# Reading a nanobody interface on ribosomal protein uL18

The surface this nanobody covers is a patch of β-sheet bordered by loops and helices, with a mostly basic rim on one side and an acidic rim on the other. It belongs to uL18, a protein of the bacterial large ribosomal subunit. Every structure and binding outcome here is a computational prediction; none comes from an experiment.

Target sequence: MPKVDRDKRRKIRHKRIRSNIRGTSNKPRVYVKKSNRHIYAQAIDDIHNETIAATSSLSPEIDEEVDNATIENAKKVGSLMASELLEEGYEKIVFDRGGYPYHGQVKALADQMREEGLDF

Starting nanobody: QVQLQESGGGLVQAGGSLRLSCAASGSLENMLFIGWYRQAPGKQRELLASILLFRFLRYADSVKDRFTISRDNAKNTVYLQINSLKPEDTAVYYCNSVIEVDDEYEESYWGQGTQVTVSS

The predicted pose of the binder on its target:
Amino acid sequence: MPKVDRDKRRKIRHKRIRSNIRGTSNKPRVYVKKSNRHIYAQAIDDIHNETIAATSSLSPEIDEEVDNATIENAKKVGSLMASELLEEGYEKIVFDRGGYPYHGQVKALADQMREEGLDF
Amino acid sequence: QVQLQESGGGLVQAGGSLRLSCAASGSLENMLFIGWYRQAPGKQRELLASILLFRFLRYADSVKDRFTISRDNAKNTVYLQINSLKPEDTAVYYCNSVIEVDDEYEESYWGQGTQVTVSS
């Protein structure tokens, strides 16, 4: 193949994932997005089309500008997301890996959320 | 490619209020992050308030009860209402946006800043 766009292939995978998962007000969907600089997490109630919480490596709780997202920053994003959801009374989520493979930063973010007490 | 222009700064007495504006040359709806920062002479730049992933508002603890971020998508303008001002709030206030340029590539844009001076 002369050219393969990794982001387009990720979006195709994400569409398949989305057909099988939905967030609700009691069990929000935590969606991951990453770029060359940052990693983002967003908790969504798909029934009411509402964002319940969002965080990223741009958060003031995460030190220093980092040109590249890292495993350490992914863990911090997971910790912040879990803290915010737990403070709002959410215990269960549906994890949406965003069409990314479940390893590296995506896995680190998810593992940290489980370690903080979210059930998924 | 996006230009940001801050306005609304000035000299104000302690206890007073100002509304800062950040006019963008493009649509706010394409911005992953819009944030207000400040920097006093000799100090590090501090994130005060932000809109993350189009909808989620975050505030630094130091300003949480006094500052309010908002936006007007029709005018491509973001606002920071700053109330109960203290001499310690004296700084240059900057707005920043982060935009996805390509599928995994981000660019960050800054305005030139607006001076806020709070007299005792």
């Amino acid at each position: 193949m002369p050219k393969v766009d990794r982001d387009k292939r990720r979006k195709i995978r994400h569409k398949r994932i989305r057909s099988n998962i939905r967030g609700t007000s009691n069990k929000p969907r935590v969606y991951v997005k990453k770029s060359n600089r940052h990693i983002y997490a967003q908790a969504i109630d798909d029934i009411h089309n509402e964002t319940i919480a969002a965080t990223s490596s741009l958060s003031p709780e995460i030190d220093e500008e980092v040109d590249n997202a890292t495993i350490e920053n992914a863990k911090k994003v997971g910790s912040l997301m879990a803290s915010e959801l737990l403070e709002e009374g959410y215990e269960k989520i549906v994890f949406d890996r965003g069409g990314y493979p479940y390893h590296g930063q995506v896995k680190a973010l998810a593992d940290q959320m489980r370690e903080e007490g979210l059930d998924f | 490619q996006v230009q940001l222009q801050e306005s609304g700064g000035g000299l104000v007495q302690a206890g007073g209020s100002l509304r800062l504006s950040c006019a963008a040359s493009g649509s706010l709806e394409n911005m992953l992050f819009i944030g207000w920062y400040r920097q006093a002479p000799g100090k590090q730049r501090e994130l005060l308030a932000s809109i993350l992933l189009f909808r989620f508002l975050r505030y630094a603890d130091s300003v949480k009860d006094r500052f309010t971020i908002s936006r007007d998508n029709a005018k491509n303008t973001v606002y920071l209402q700053i109330n109960s001002l203290k001499p310690e709030d004296t700084a240059v206030y900057y707005c920043n946006s982060v935009i996805e340029v390509d599928d995994e590539y981000e660019e960050s844009y800054w305005g030139q800043g607006t001076q806020v001076t709070v007299s005792s």

Numbering is sequential along each chain, with no antibody scheme. Residues belong to the binder unless labelled as the target's.

At the start, CDR1 touches target K33, Y40 and L58. CDR2 lies across the sheet around target Y40 and A54 and reaches the acidic rim, while CDR3 runs past target N36 toward the N-terminal helix. Each step makes one or more replacements in the working design, the best so far, and is compared with it.

## CDR2 on the sheet and CDR3 on the rim

Step 1 combines F56L, D103T and S108N. F56 rests on target A53 and A54, D103 forms a salt bridge with target K11 while lying against target D7, and S108 has no stable partner. With these replacements, the binder's predicted hold loosens sharply. No reliable pose emerges, so contacts cannot show which change is responsible.

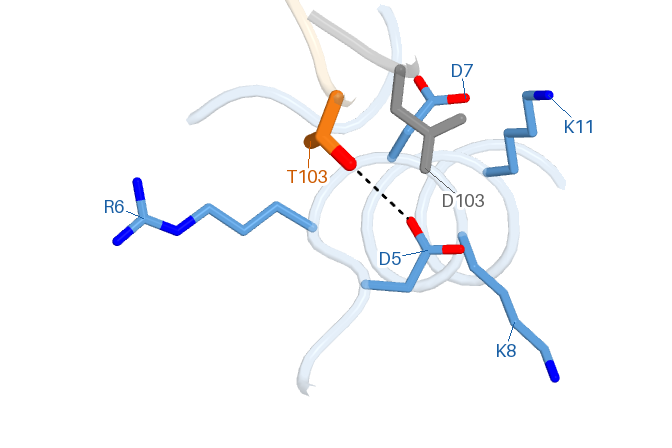
D103T near target D5, D7 and K11, with the old side chain gray, the new one orange and target residues blue. Throughout, dashed lines are the polar contacts of just the one model drawn; the text follows the consensus of the predictions, so the two can differ.

Step 2 tries L53Q, R58Y and Y105F. L53 touches target Y40 and Q42, and Y105 touches target N36. R58 pairs with target E61 and E84 and hydrogen-bonds to the backbone of target A54. The set yields a binder expected to grip far less firmly, and its placement is uncertain. Removing a positive charge beside two glutamates is a plausible cause, though it is not isolated.

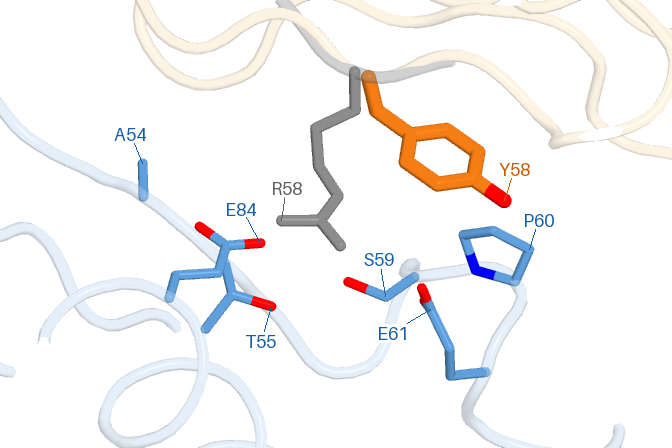
R58Y, with the variant laid onto the earlier design's pose, near target A54, E61 and E84.

Step 3 makes L57K, at a CDR2 position with no lasting target contact. After this replacement, the binder is predicted to gain affinity, and it becomes the working design.

K57 finds no partner either, but the contacts around it shift. R55 gains a hydrogen bond to the backbone of target T51, R58 meets target P60, and framework L47 meets target S59. L32 leaves target K33, L53 leaves target Y40, and R58 gives up its backbone bond. Lysine tolerates solvent better than leucine and may let the loop settle differently.

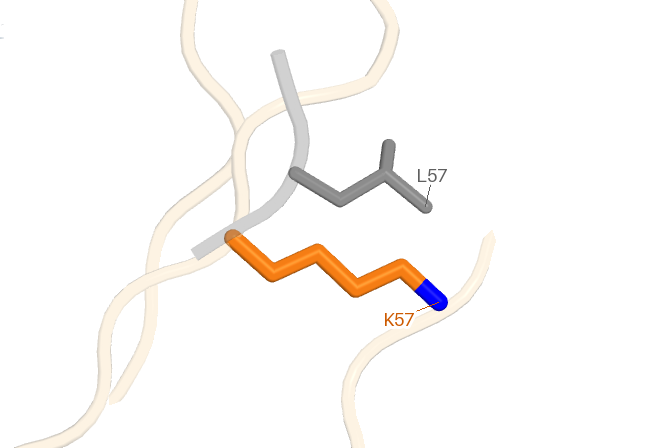
L57K, with no target residue close enough to be drawn.

Step 4 brings D102G, D103S and Y105H into CDR3. D102 has no steady partner. D103 lies against target D7 and K11 and now bridges to target R10 and K33, while Y105 touches target K3 and N36. Introduced into the working design, the trio produces a loss in predicted binding and is set aside.

S103 hydrogen-bonds to target D5 and H105 to target N36, but R55 and F56 lose target T51. The neutral hydrogen bonds may not repay the lost salt bridges, and glycine may also loosen the loop.

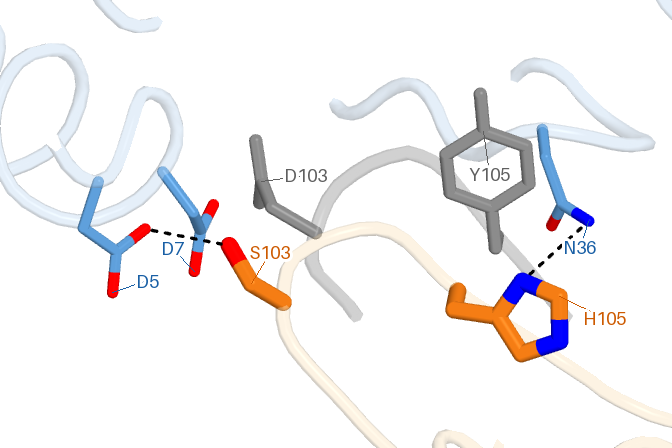
D103S and Y105H, with the old binder laid onto the new pose, near target D5, D7 and N36.

## Around target Y40 and the acidic rim

Step 5 pairs L32I with L53M. L32 leans on target Y40, and L53 on target Q42 and A54. In modelled binding, the variant is improved, and both replacements are carried forward. I32 stays on target Y40, while M53 keeps the leucine's partners and also reaches that ring. A branched isoleucine and a flexible methionine may fit around the tyrosine more closely, but this step cannot divide the credit.

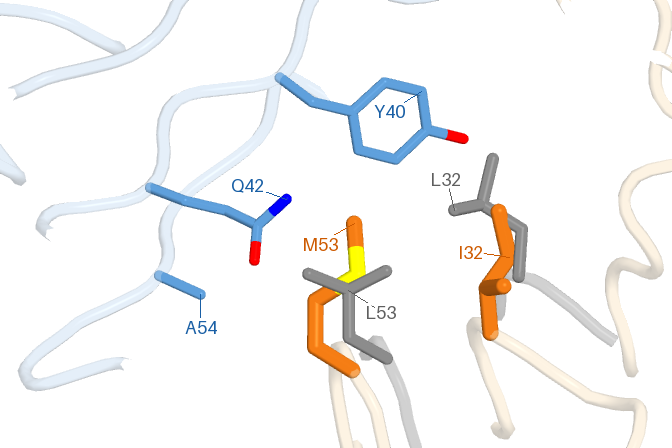
L53M and L32I beside target Y40, Q42 and A54.

Step 6 combines R55Y, R58G and Y105R. R55 bonds to the backbone of target T51, R58 lies on target P60 and L80 while pairing with target E61 and E84, and Y105 touches target N36. The variant is dropped, as it is predicted to bind far worse. Y55 has no stable contact, and G58 and R105 only graze the target. Glycine supplies neither the charge nor the long aliphatic stem of arginine, which probably explains part of the loss.

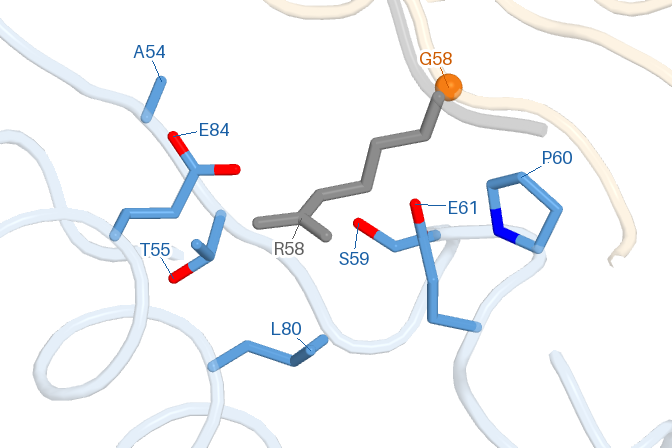
R58G near target P60, E61, L80 and E84.

Step 7 makes the single reversion I32L, where isoleucine touches target Y40. With leucine back, the computed hold loosens greatly, so I32 stays. L32 touches target K33 as well as Y40, while L47 loses target S59 and P60 and R55 loses its backbone bond. Moving one branch point appears to shift the whole binder, at a cost on the far side of the interface.

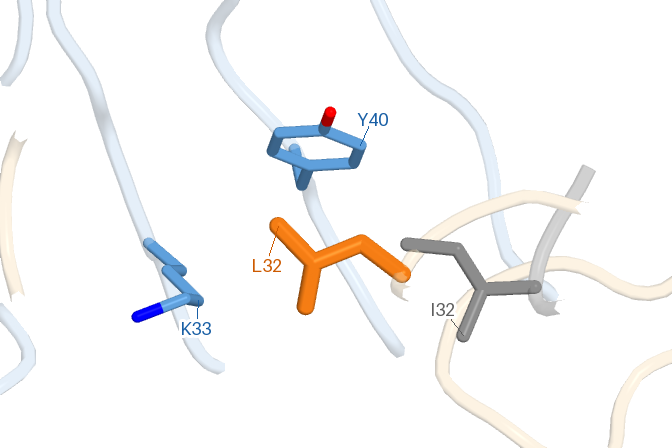
I32L beside target K33 and Y40.

Step 8 tests L52D. The leucine sits among target Y40, A54, T55 and S56. The replacement yields a binder predicted to grip much less firmly, with no dependable pose, and it is discarded. Aspartate here would probably have to shed water with no positive partner to compensate, besides giving up the leucine's nonpolar packing.

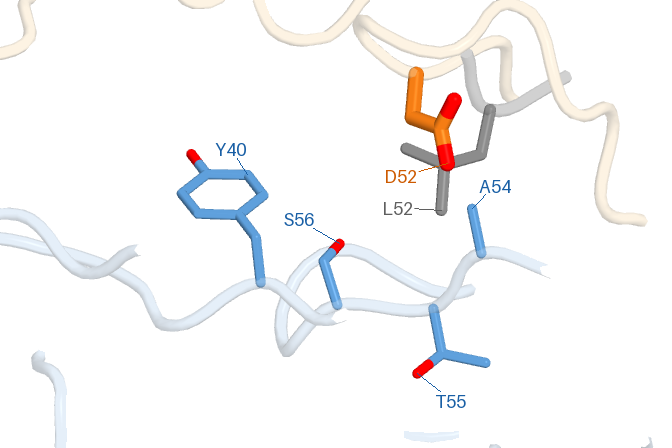
L52D among target Y40, A54, T55 and S56.

## The target N36 loop and the neighbouring sheet

Step 9 makes E104D and Y105F. E104 lies near the like-charged target D7, forms a salt bridge with target R10, and shares a backbone hydrogen bond with target N36, which Y105 also touches. After both replacements, predicted affinity is about level with the working design, which is retained. The contacts all persist, suggesting that neither the acid's extra length nor the tyrosine hydroxyl matters much.

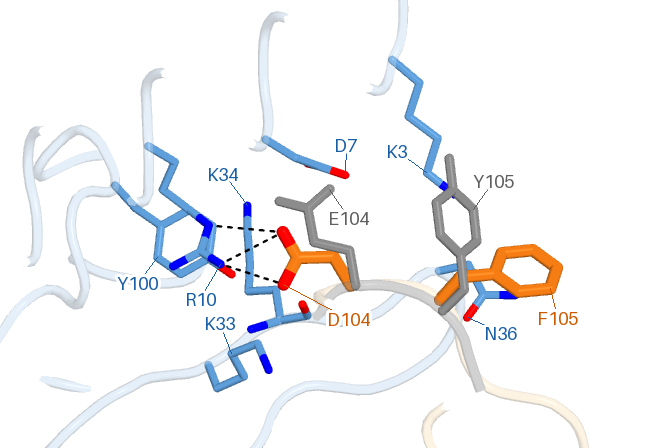
E104D and Y105F near target K3, D7, R10 and N36.

Step 10 is the reversion M53L, where methionine touches target Y40, Q42 and A54. Introduced alone, it produces essentially no net change in computed binding, and M53 remains. L53 keeps only target Q42, so the methionine's extra contacts seem to be worth little. This points to I32 as the likelier source of the gain in step 5.

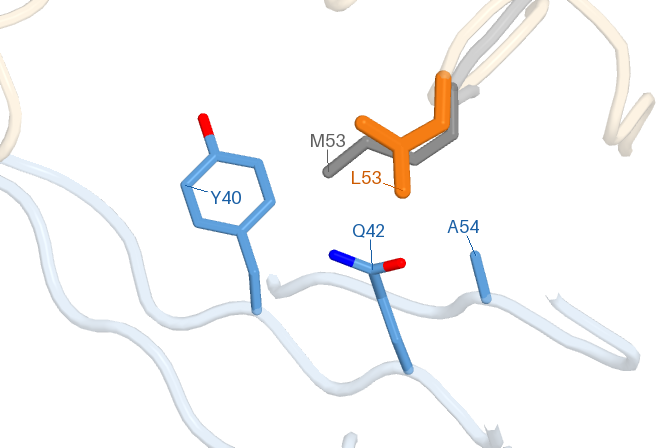
M53L beside target Y40, Q42 and A54.

Step 11 tries E107D, shortening a CDR3 acid that has no stable target contact. As for predicted binding, the variant is about unchanged and is not adopted. D107 also lacks a partner and keeps the same charge, so the target probably sees little difference.

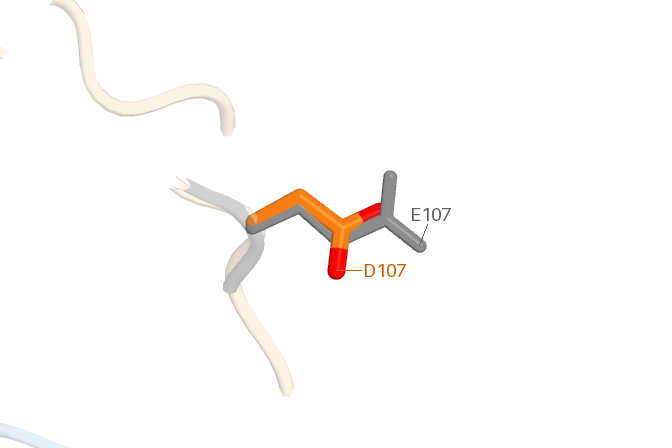
E107D, with no target residue near enough to be drawn.

## From the acidic rim to the target T51–A54 strand

Step 12 pairs R58Y with Y59V. R58 spans target P60, L80, E61 and E84, whereas Y59 only brushes target P60. This variant is dropped: its predicted binding is far weaker, and it has no trustworthy pose. Tyrosine cannot reproduce the salt bridges, which fits steps 2 and 6, although V59 could also disturb the nanobody's own structure.

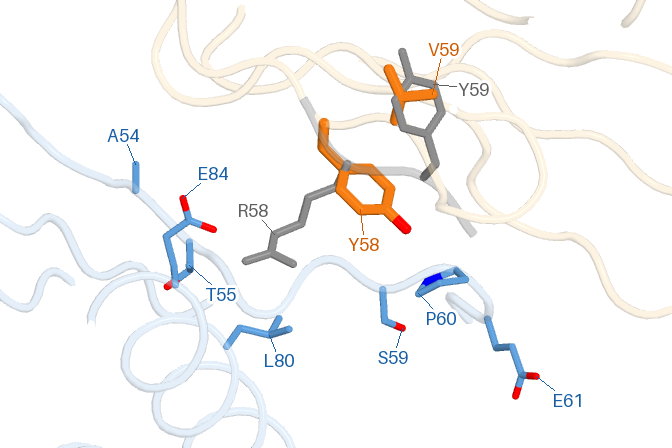
R58Y and Y59V near target P60, E61, L80 and E84.

Step 13 combines I32M, F56V and Y105Q. I32 touches target Y40, F56 covers target T51, I52, A53 and A54, and Y105 touches target N36. With these changes, the modelled hold loosens severely, and none is kept.

V56 reaches only target A54, M32 adds target K33, and Q105 stays on target N36. R55 loses its backbone bond, and R58 trades target P60 for the backbone of target A54. Valine seems too small to cover the strand, and M32 may add a shift like that of step 7.

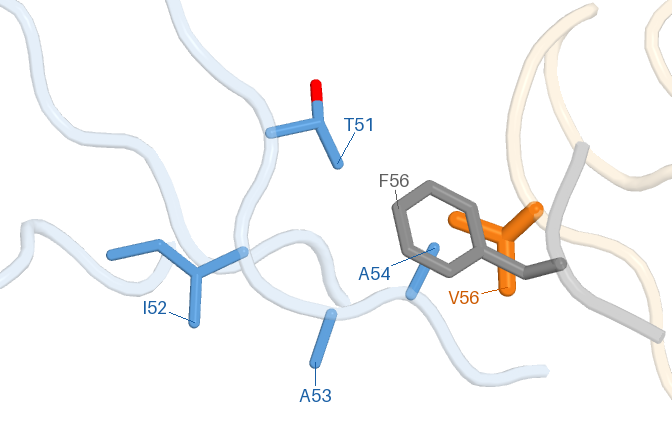
F56V against target T51, I52, A53 and A54.

Step 14 puts F56V with E104Q. F56 covers the same strand, and E104 contacts target D7, R10 and N36. The pair yields a binder expected to grip less firmly, so the working design stands. V56 again holds only target A54, and R55 and R58 shift as before. Q104 keeps the backbone bond but loses the salt bridge. The recurring pattern implicates valine, though the lost charge may contribute.

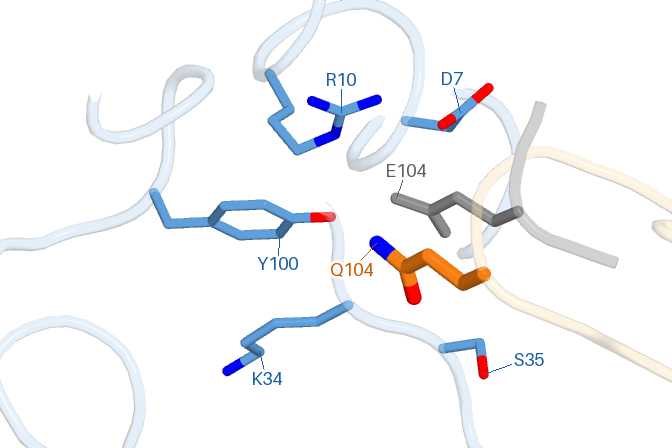
E104Q near target D7, R10, K34 and S35.

## Across the sheet and both rims

Step 15 makes I32L, F54G and E107D. I32 touches target Y40, while neither F54 nor E107 has a steady partner. After these replacements, the binder shows a predicted gain in affinity, and all three enter the working design.

L32 now touches target Y40 without reaching target K33, and G54 and D107 make no stable contact. D103 moves its salt bridge from target K33 to K11, L52 loses target S56, and M53 loses target Y40. These contacts do not readily explain the gain. Since I32L alone is harmful and E107D alone is neutral, glycine may let CDR2 relax in a way that accommodates L32, but F54G is not tested by itself.

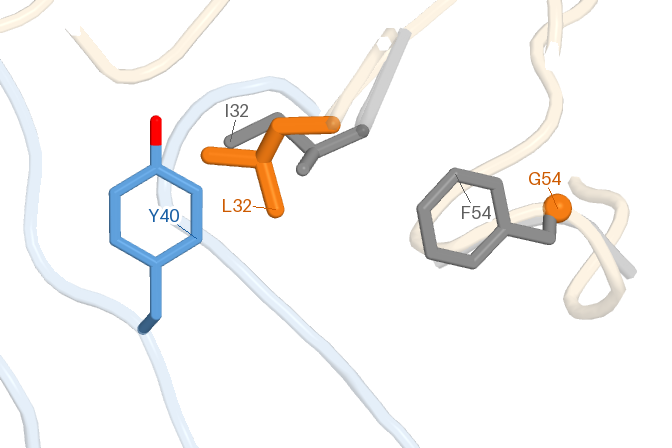
I32L and F54G, with target Y40.

Step 16 combines R58F, D103E and E106L. R58 holds the acidic rim, and D103 contacts target K11 and K33. E106 lies along target S35 to R37 and hydrogen-bonds to target S35 and Y40. Introduced together, they produce a large loss in predicted binding and are rejected. No reliable pose remains to inspect. Phenylalanine cannot form the salt bridges, nor leucine the side-chain hydrogen bonds, so two polar anchors may fail at once.

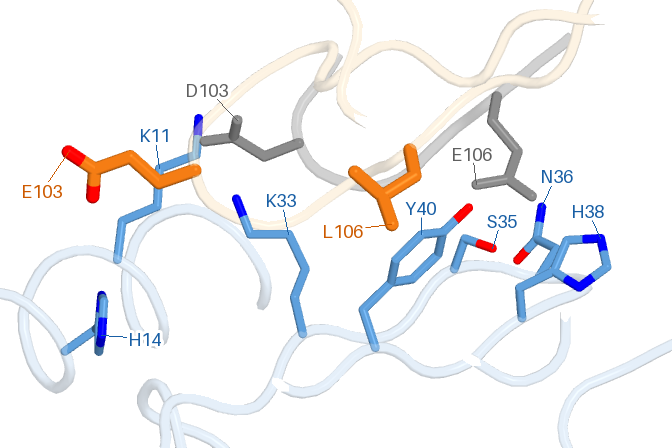
E106L and D103E near target K11, K33, S35, N36 and Y40.

Step 17 tests F56M alone, replacing the ring that covers target T51 to A54. In computed binding, the variant is strongly impaired, and F56 stays. M56 keeps target T51, A53 and A54 but misses target I52, and R58 loses target L80. Renewed packing by L52 and M53 does not compensate. Hydrophobicity alone appears insufficient: a flat, rigid ring probably suits this strand better than a flexible chain.

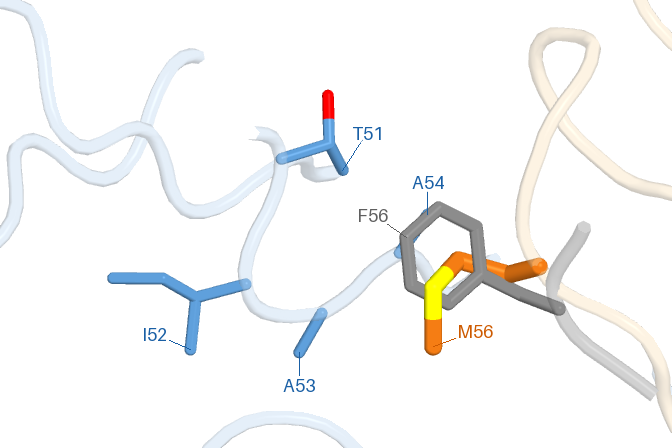
F56M against target T51, I52, A53 and A54.

Step 18 tries F56L, V98H and D103S. F56 covers the strand, V98 touches target L58, and D103 pairs with target K11. The variant is dropped, with far weaker binding predicted. L56 misses target I52, H98 stays on target L58, and S103 exchanges its salt bridge for a bond to the backbone of target D7. R55 also loses target T51. The result fits a need for the ring, although the other replacements may share the blame.

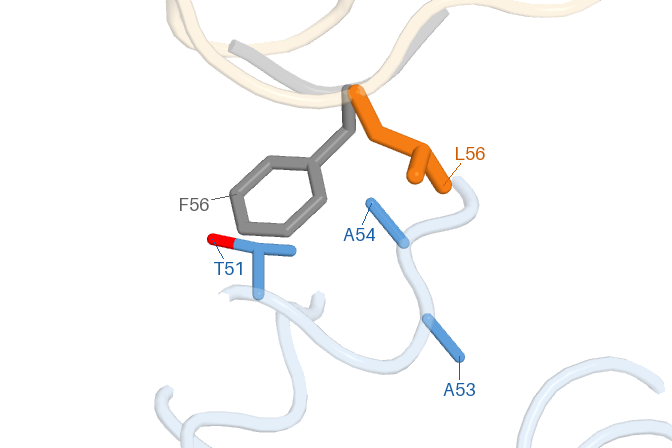
F56L, with the old binder laid onto the new pose, beside target T51, A53 and A54.

Step 19 swaps neighbours through E104Y and Y105E. E104 lies against target D7 and bonds to the backbone of target N36, while Y105 contacts target K3 and N36. With the swap, the predicted hold is about unchanged, and the working design is kept. Y104 rests on target K3, S35 and N36 and preserves the backbone bond, and E105 hydrogen-bonds to target N36. Main-chain pairing asks little of side-chain identity, which may explain the tolerance.

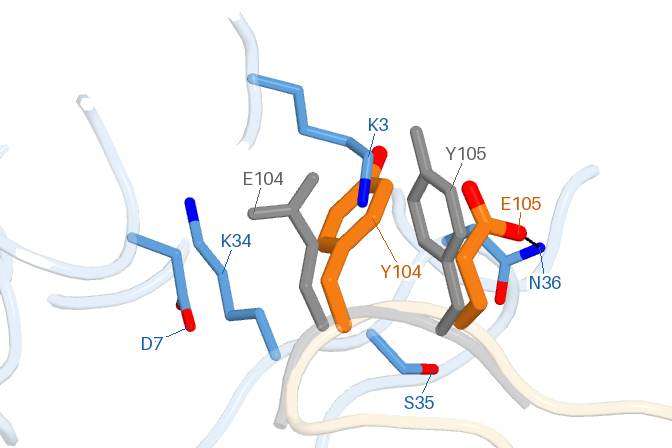
E104Y and Y105E near target K3, D7, S35 and N36.

## The whole interface

The best design overall comes from step 15. It differs from the start by L53M, F54G, L57K and E107D, has a confidently modelled interface, and is predicted to bind far better.

Final nanobody: QVQLQESGGGLVQAGGSLRLSCAASGSLENMLFIGWYRQAPGKQRELLASILMGRFKRYADSVKDRFTISRDNAKNTVYLQINSLKPEDTAVYYCNSVIEVDDEYEDSYWGQGTQVTVSS

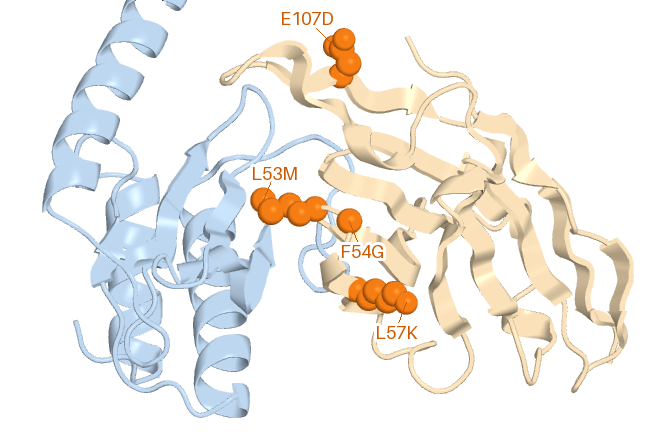
The final complex, with the target pale blue, the binder pale orange and the side chains that differ from the start as orange spheres.

The predictions favor nonpolar cover on the sheet, with leucine at 52 against target Y40, A54 and T55, and phenylalanine at 56 along target T51 to A54. Single replacements support both. They also favor arginine at 58, facing target E61 and E84, and acids in CDR3: D103 toward the basic rim and E106 toward target S35 and Y40. That evidence comes only from combined replacements and is thinnest for E106.

Position 53 accepts leucine or methionine where tested alone, and 104 and 105 tolerate some variation while the backbone bond to target N36 persists. Position 32 suits isoleucine or leucine on target Y40, with the choice depending on the rest of the binder. Residues without direct contacts also count, as lysine at 57 and possibly glycine at 54 show.

The changes to avoid are an acid at 52, an aliphatic or methionine side chain at 56, loss of the positive charge at 58, and shifts that press residue 32 onto target K33 or pull R55 off the backbone of target T51.